Substitutions in a minibinder against YoeB

A phenylalanine on a strand of the target, the endoribonuclease YoeB from Bacilli, offered its aromatic ring to two helices of a 63-residue minibinder. All structures and binding outcomes described here were computed, and none was measured.

Target sequence: MSVWKVRAHRVIRKEHIPLLEKAGLKKDFDEIVEALKENPFANIRRQEKLSPKSRGLYSMRINNKHRVVYSINKKDKEVTIFAAWSHYEKNMPKS

Starting binder: MNEIEKLLEYIPYFLYVMIKLLKREGLISKSKKFKSVEEMKEFFREHPDLFFKALDEMRKEAD

Computed backbone of the complex, before any changes:
């Protein structure tokens, strides 16, 4: 059986994971990561394939506010996480 | 174009990182400024290819 490699951008590790820990959601995030390692097509946590469908992007819910957004590369058996914190608060010091 | 609307809803905090990456790659002017998250969203609604280009750059930086 193949295990999928789950990769994440450093913004996940530096910014999103600390926020998840503060909110008490780190366990939910870790469960999603383990599920992605086993089967990134598992239909759990309201998994959703995002539009446009051709881009291969998916989400799973951490809770009512936050989702993990990721892509699946079937050929290399890799999952890449792009977001784990869906905060709407503006924080734009130089826009 | 509404093709990326749900993605913009799910990752609004991320738009800063995407803008930085696009500037670094020379895909938008380094002097371009955005005053709000909503301005960034509107930019990506008008330029969905740049949104996905930024995601591609993020994937290259993942580990």
């Amino acid at each position: 059986m193949s295990v999928w490699k789950v990769r994440a951008h450093r913004v996940i590790r530096k910014e999103h994971i600390p926020l998840l820990e503060k909110a008490g959601l780190k366990k939910d995030f870790d469960e999603i990561v383990e599920a992605l390692k086993e089967n990134p097509f598992a239909n759990i946590r309201r998994q959703e394939k995002l539009s446009p469908k051709s881009r291969g992007l998916y989400s799973m819910r951490i809770n009512n506010k936050h989702r993990v957004v990721y892509s699946i590369n079937k050929k290399d058996k890799e999952v890449t996480i792009f977001a784990a914190w869906s905060h709407y608060e503006k924080n734009m010091p130089k826009s | 174009m509404n093709e990326i609307e749900k993605l913009l809803e799910y990752i609004p905090y991320f738009l800063y990182v995407m803008i930085k990456l696009l500037k670094r790659e020379g895909l938008i002017s380094k002097s371009k400024k955005f005053k709000s998250v909503e301005e960034m969203k509107e930019f990506f609604r008008e330029h969905p290819d740049l949104f996905f280009k930024a995601l591609d750059e993020m994937r290259k930086e993942a580990d």

That residue, Phe82, formed a nonpolar surface with the target's Leu50, Leu57, Val69 and Ala83. The binder laid its first and third helices across it, while its tail met target Arg7, Ala8 and Arg13. Each design was made from, and compared with, the best one so far, called the template.

1. For Pro12→Ala, binding was expected to rise. Both proline and alanine at this first-helix position rested against target Tyr88, but binder Val37 and Glu38 now reached that ring too, and binder Tyr10 gained a hydrogen bond to target Arg67. Alanine restores the backbone NH that proline lacks, which may have let the helix settle better. This design became the template.

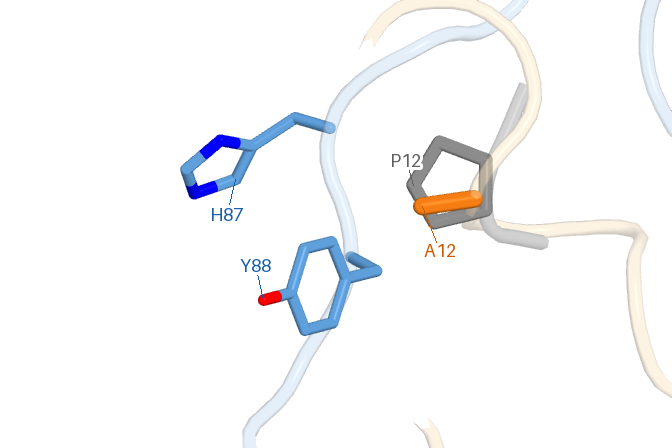
Pro12→Ala is shown with the old side chain in gray, the new one in orange, and target His87 and Tyr88 in blue. Each close-up shows one of several predicted models, with close polar atoms joined by dashes; some don't hold up in repeat predictions, and the text doesn't count them.

2. With Tyr13→Ile/Phe52→Ala, predicted binding appeared greatly diminished, and the binder could not be placed reliably. Binder Tyr13 had lain against target Leu19, Trp85, Tyr88 and Pro93, and binder Phe52 against target Pro52 and Arg55. Removing both rings probably sacrificed too much buried surface, though their shares could not be separated. The template was kept.

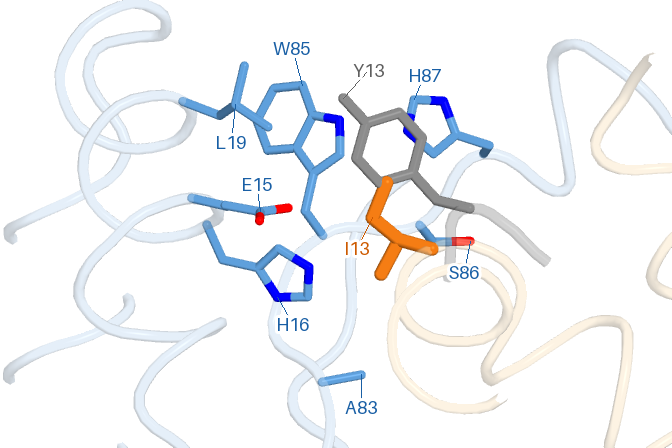
Tyr13→Ile is shown near target His16, Leu19 and Trp85.

3. The computed change in binding for Glu3→Asn/Ala62→Glu/Asp63→Leu was a decrease. Binder Asp63 had made a salt bridge to target Arg13 and a backbone hydrogen bond with target Ala8; leucine gave up both and leaned on target Arg7. Binder Glu62 found the backbone of target Arg10, while binder Asn3 loosened the contact with target Pro52. The rearranged tail was a plausible cause, and the substitutions were dropped.

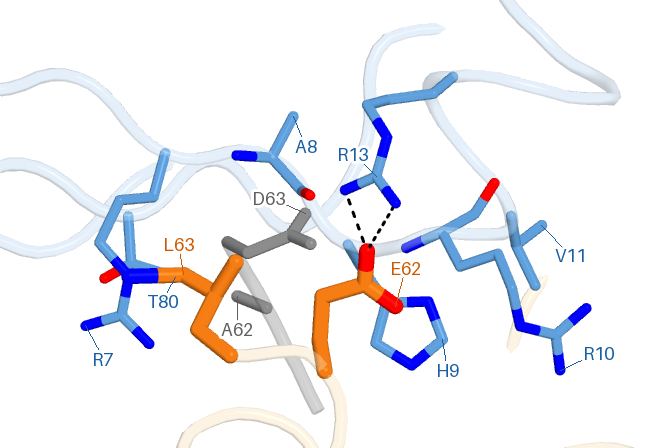
Ala62→Glu/Asp63→Leu is shown with target Arg7, Ala8, Arg10 and Arg13.

4. Once Ile11→Met/Asp63→Asn was made, the binder was predicted to grip about as tightly as the template, which stayed in place. The longer methionine reached beyond target Ala83 to Val69 and Phe82. Asparagine kept the backbone bond with target Ala8 and met target Arg13 through a hydrogen bond instead of a salt bridge. Contacts lost elsewhere, with target Tyr88 and Thr80, may have offset any gain.

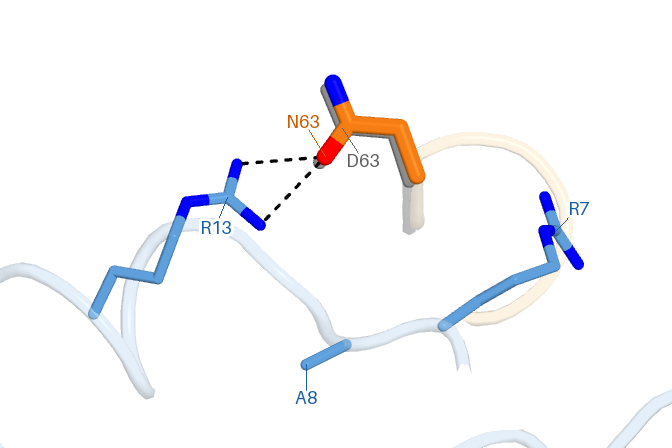
Asp63→Asn is shown with target Arg7, Ala8 and Arg13.

5. As a result of Lys6→Asn/Leu7→Val, predicted affinity fell. Binder Lys6 had formed a salt bridge with target Glu48, which the shorter, neutral asparagine only grazed. Valine still met target Leu50 and Leu57, as leucine had. The lost charge pair seemed the likelier cause, although valine also suits helices less well than leucine. Neither was retained.

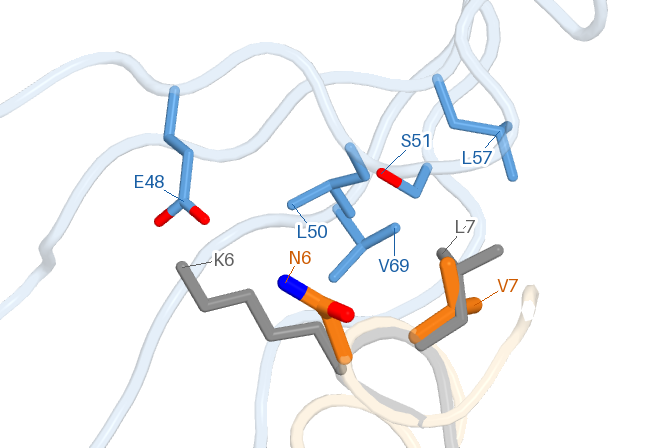
Lys6→Asn/Leu7→Val is shown beside target Glu48, Leu50 and Leu57.

6. When it came to Leu7→Ile/Lys35→Ile/Met40→Phe, modelled binding got much worse, and no dependable complex emerged. In the template, Leu7 had touched target Leu50 and Leu57, Met40 had touched target Met92, and Lys35 had no lasting partner. Branching near the backbone at position 7 or a rigid ring at 40 might have upset the packing, but neither was tested alone. The template stood.

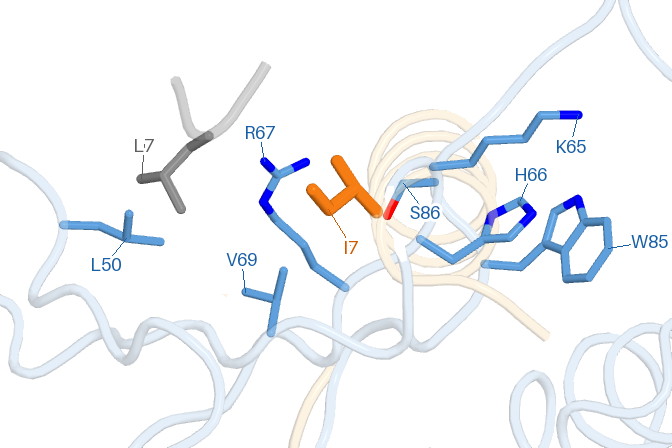
Leu7→Ile is laid onto the template's pose, near target Leu50, Arg67 and Val69.

7. For Phe14→Ser/Val17→Leu, binding was expected to rise sharply. Binder Phe14 had covered target Val11 and His16; the small serine instead hydrogen-bonded to the backbone of target Phe82. Leucine reached target His9 and Val11, where valine had made no regular contact, and binder Ile11 and Glu61 gained packing against target Phe82 and His9, respectively. The substitutions may have been complementary, with leucine taking over nonpolar surface that the ring had vacated. Both entered the template.

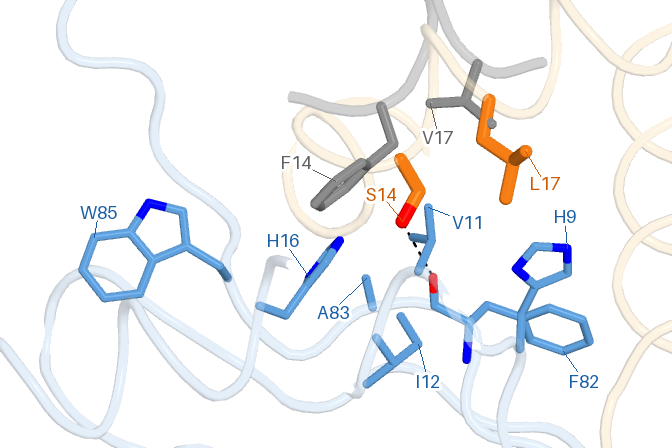
Phe14→Ser/Val17→Leu is shown among target His9, Val11, His16 and Phe82.

8. With Val37→Ile/Asp63→Glu, predicted binding appeared unaffected. Glutamate preserved both the backbone bond with target Ala8 and the salt bridge to target Arg13, suggesting that the tail had room for a longer acid. Isoleucine only brushed target Tyr88, against which valine had rested. Neither was carried forward.

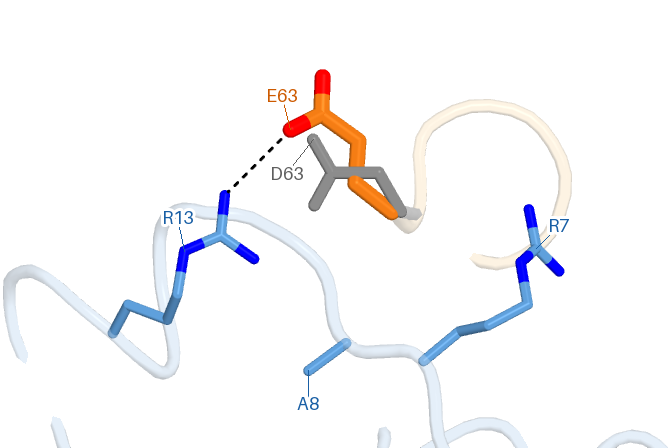
Asp63→Glu is shown with target Arg7, Ala8 and Arg13.

9. The computed change in binding for Met1→Gln/Asp63→Asn was an increase. Neither residue at binder position 1 engaged the target consistently, and asparagine again exchanged the salt bridge to target Arg13 for a hydrogen bond while holding target Ala8. These contacts did not explain the gain, especially as the same asparagine had appeared in the neutral design 4. This became the template.

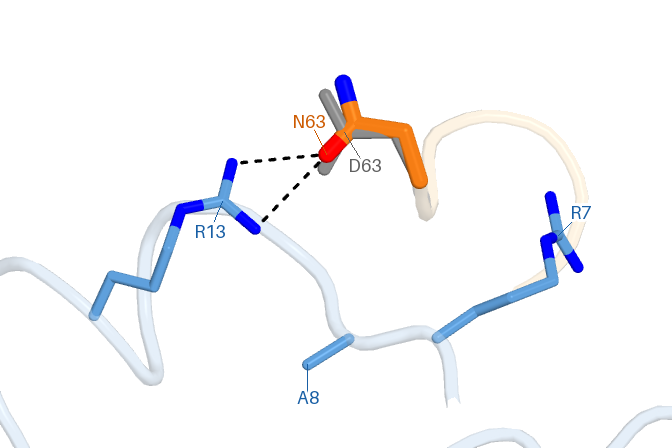
Asp63→Asn is shown beside target Arg7, Ala8 and Arg13.

10. Once Ile11→Met was made alone, the modelled grip was about as tight as the template's. Methionine added target Val69 to the existing contacts with Phe82 and Ala83, and binder Tyr10 gained a hydrogen bond to target Glu48. However, binder Met58 and Arg59 lost touch with target His9 and Thr80, respectively, so gains and losses perhaps cancelled. The template was unchanged.

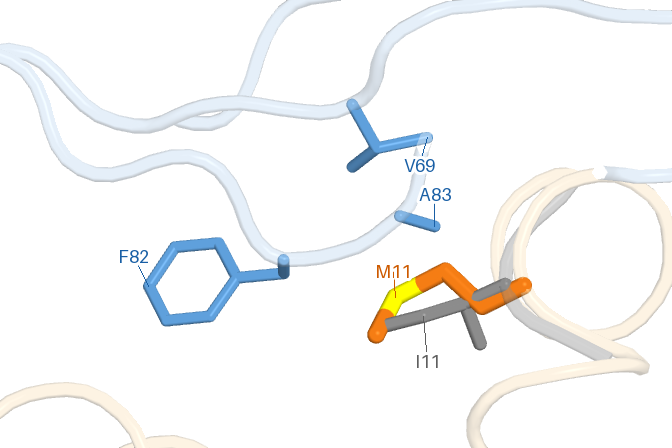
Ile11→Met is shown against target Val69, Phe82 and Ala83.

11. As a result of Glu9→Arg/Ala62→Leu, much predicted affinity was lost. Binder position 9 only skimmed target Ser86 with either charge. Leucine reached target Thr80, but binder Arg59 lost its packing against target Thr80 and Phe82 and its backbone hydrogen bond to target Arg7. The bulkier residue may have displaced the end of the third helix, though the charge reversal could also have mattered. Both were discarded.

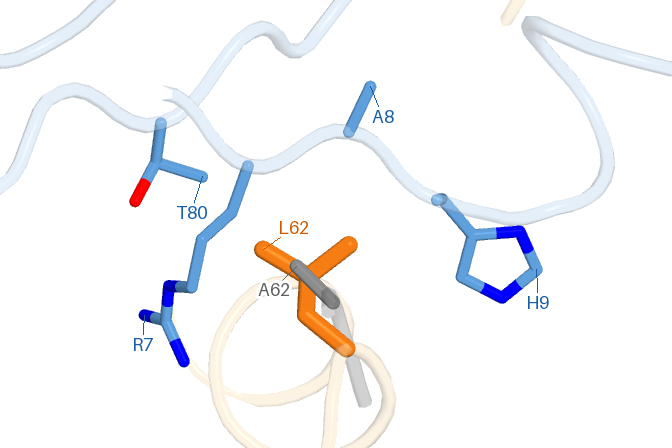
Ala62→Leu is shown with target Arg7, Ala8, His9 and Thr80.

12. As for Phe52→Arg/Leu55→Tyr, computed binding got far worse, leaving the binder's placement uncertain. Binder Phe52 had covered target Pro52, Arg55 and Leu57, and binder Leu55 had fitted against target Leu57 and Phe82. A positive charge beside target Arg55 could have been repelled, and tyrosine could have crowded target Phe82. The template was kept.

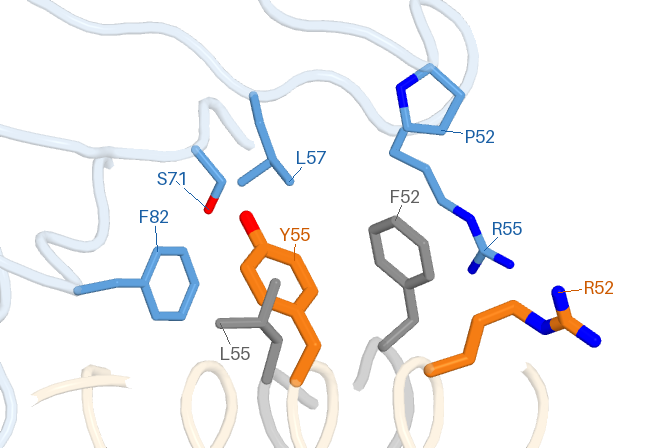
Phe52→Arg/Leu55→Tyr is laid onto the template's pose, with target Pro52, Arg55, Leu57 and Phe82.

13. For Ile11→Ser/Glu61→Ser/Ala62→Met, binding was expected to fall steeply, and no trustworthy arrangement was found. The template's Ile11 had rested on target Phe82 and Ala83, its Glu61 had hydrogen-bonded to target His9, and its Ala62 had nestled against target Arg7 and Ala8. Lost nonpolar packing, shortened polar reach and added bulk were all possible causes. None of these substitutions survived.

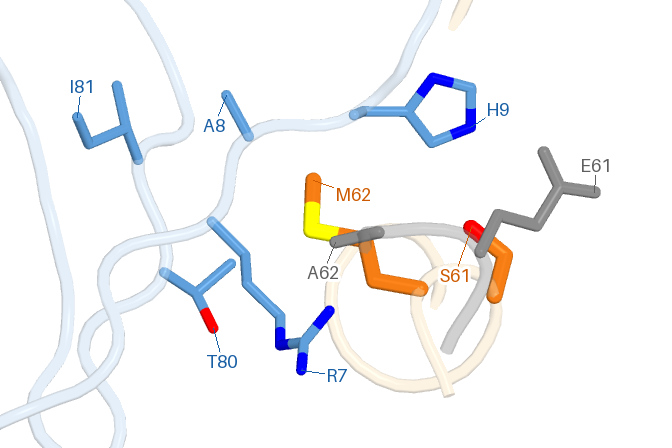
Glu61→Ser/Ala62→Met is shown near target Arg7, Ala8, His9 and Thr80.

14. With Leu7→Met/Tyr16→His/Lys35→Arg, predicted binding appeared diminished. Methionine kept target Leu50 and Leu57 and added Pro52, histidine lost tyrosine's faint contact with the target's C-terminus, and binder position 35 remained unengaged. Binder Met58 slipped off target His9, but these small shifts offered no clear explanation. The template stood.

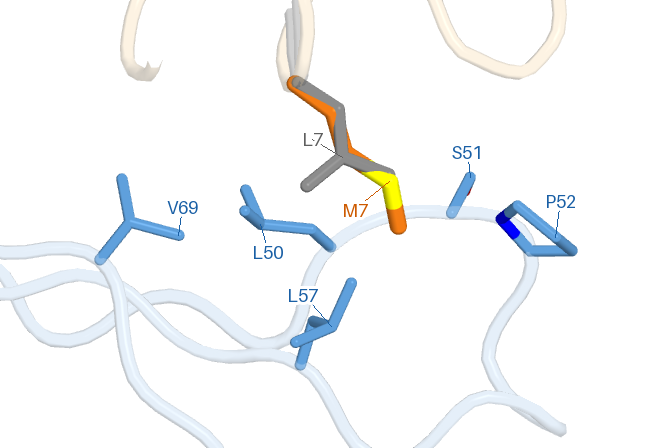
Leu7→Met is shown with target Leu50, Pro52 and Leu57.

15. The computed change in binding for Ile11→Met/Tyr16→Pro/Leu55→Val was an increase. Methionine again spanned target Val69, Phe82 and Ala83, while valine kept target Phe82 but released Leu57. Proline had no lasting target partner and usually strains a helix. Since methionine alone had been neutral, the gain presumably needed at least one companion; perhaps the smaller valine made room for it. All three entered the template.

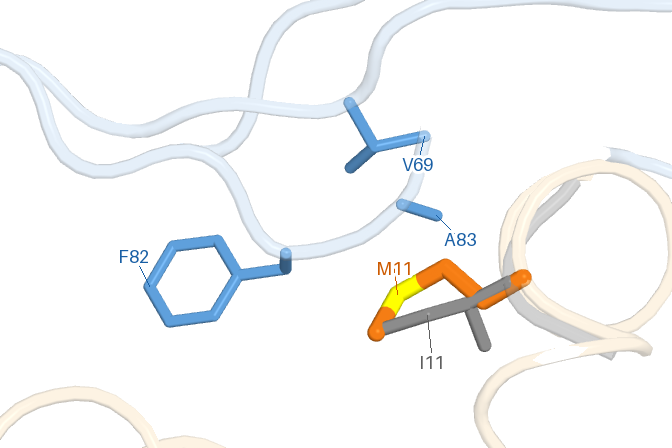
Ile11→Met is shown beside target Val69, Phe82 and Ala83.

16. Once Tyr13→Met was made, the binder was predicted to hold about as tightly as the template. Methionine retained the contacts with target His16, Leu19 and Trp85 and added Tyr88. This suggested that a long, flexible, nonpolar side chain could stand in for the ring. With no clear advantage to the change, tyrosine stayed.

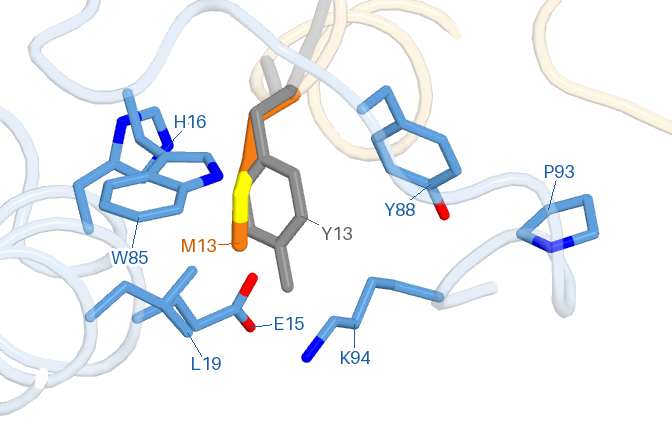
Tyr13→Met is shown among target His16, Leu19, Trp85 and Tyr88.

17. As a result of Ala62→Leu alone, predicted affinity dropped. Leucine added a contact with target Thr80, but binder Arg59 and Asn63 lost their backbone hydrogen bonds to target Arg7 and Ala8, respectively. Extra bulk probably pushed the tail out of alignment, supporting the reading of design 11. Alanine was retained.

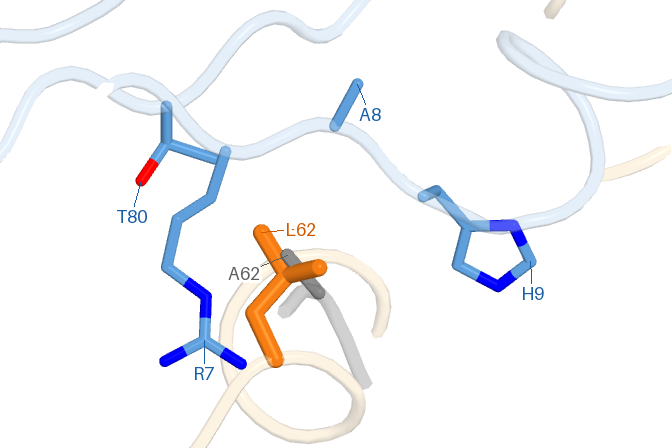
Ala62→Leu is shown beside target Arg7, Ala8, His9 and Thr80.

18. When it came to Lys32→Arg/Lys53→Ala, modelled binding stayed where it was. These binder positions, in a loop and the third helix respectively, had no persistent target contact before or after, which probably explained their tolerance. The template was unchanged.

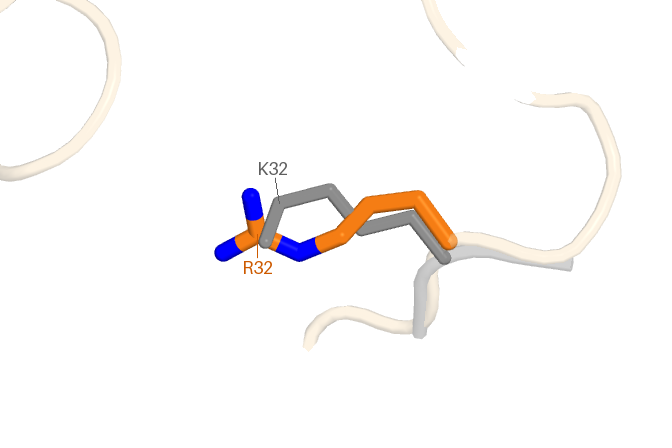
Lys32→Arg is shown with no target residue near enough to draw.

19. For Glu9→Phe/Phe52→Arg, binding was expected to fall greatly. Arginine abandoned the old ring's packing against target Pro52 and Leu57 and hardly met target Arg55. Binder Phe9 made only glancing contacts, and binder Tyr10 left target Ser59 and Val69. New hydrogen bonds to target Arg55 and Arg67 apparently did not compensate. Arginine at binder position 52, shared with design 12, was the main suspect, though never isolated. Both substitutions were dropped.

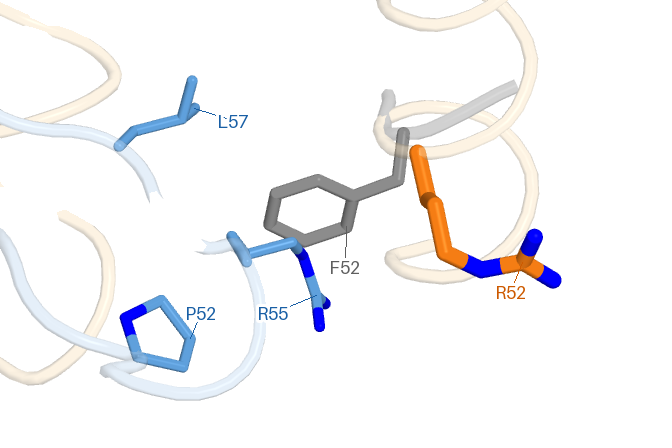
Phe52→Arg is shown with target Pro52, Arg55 and Leu57.

Design 15 was the best overall, with a confidently modelled interface and far better predicted binding than the starting binder. It carried Met1→Gln/Ile11→Met/Pro12→Ala/Phe14→Ser/Tyr16→Pro/Val17→Leu/Leu55→Val/Asp63→Asn.

Final binder: QNEIEKLLEYMAYSLPLMIKLLKREGLISKSKKFKSVEEMKEFFREHPDLFFKAVDEMRKEAN

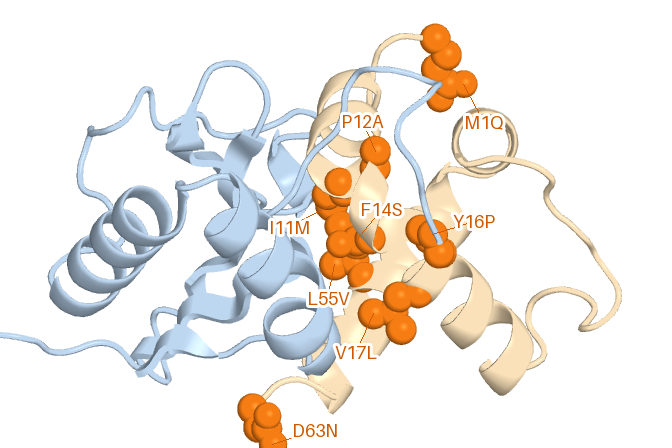
The final complex is shown with the target in pale blue, the binder in pale orange, and side chains that differ from the start as orange spheres.

The predictions favored nonpolar cover for target Phe82 and its neighbours, supplied by binder Leu7, Tyr10, Met11, Val55 and Met58, with Phe52 against target Pro52 and Leu57. Along the binder's first helix, they favored lysine at 6 opposite target Glu48, alanine over proline at 12, tyrosine or methionine at 13, and a small hydrogen-bonding serine at 14 paired with leucine at 17. In the tail, they preferred a small residue at 62 and an amide or acid at 63, preserving the hydrogen bonds to target Arg7, Ala8 and Arg13. The clearest thing to avoid was bulk at binder position 62. On the less certain evidence of combined substitutions, the predictions also argued against removing the ring at 52 or the charge at 6, and against serine at 11, tyrosine at 55 or leucine at 63.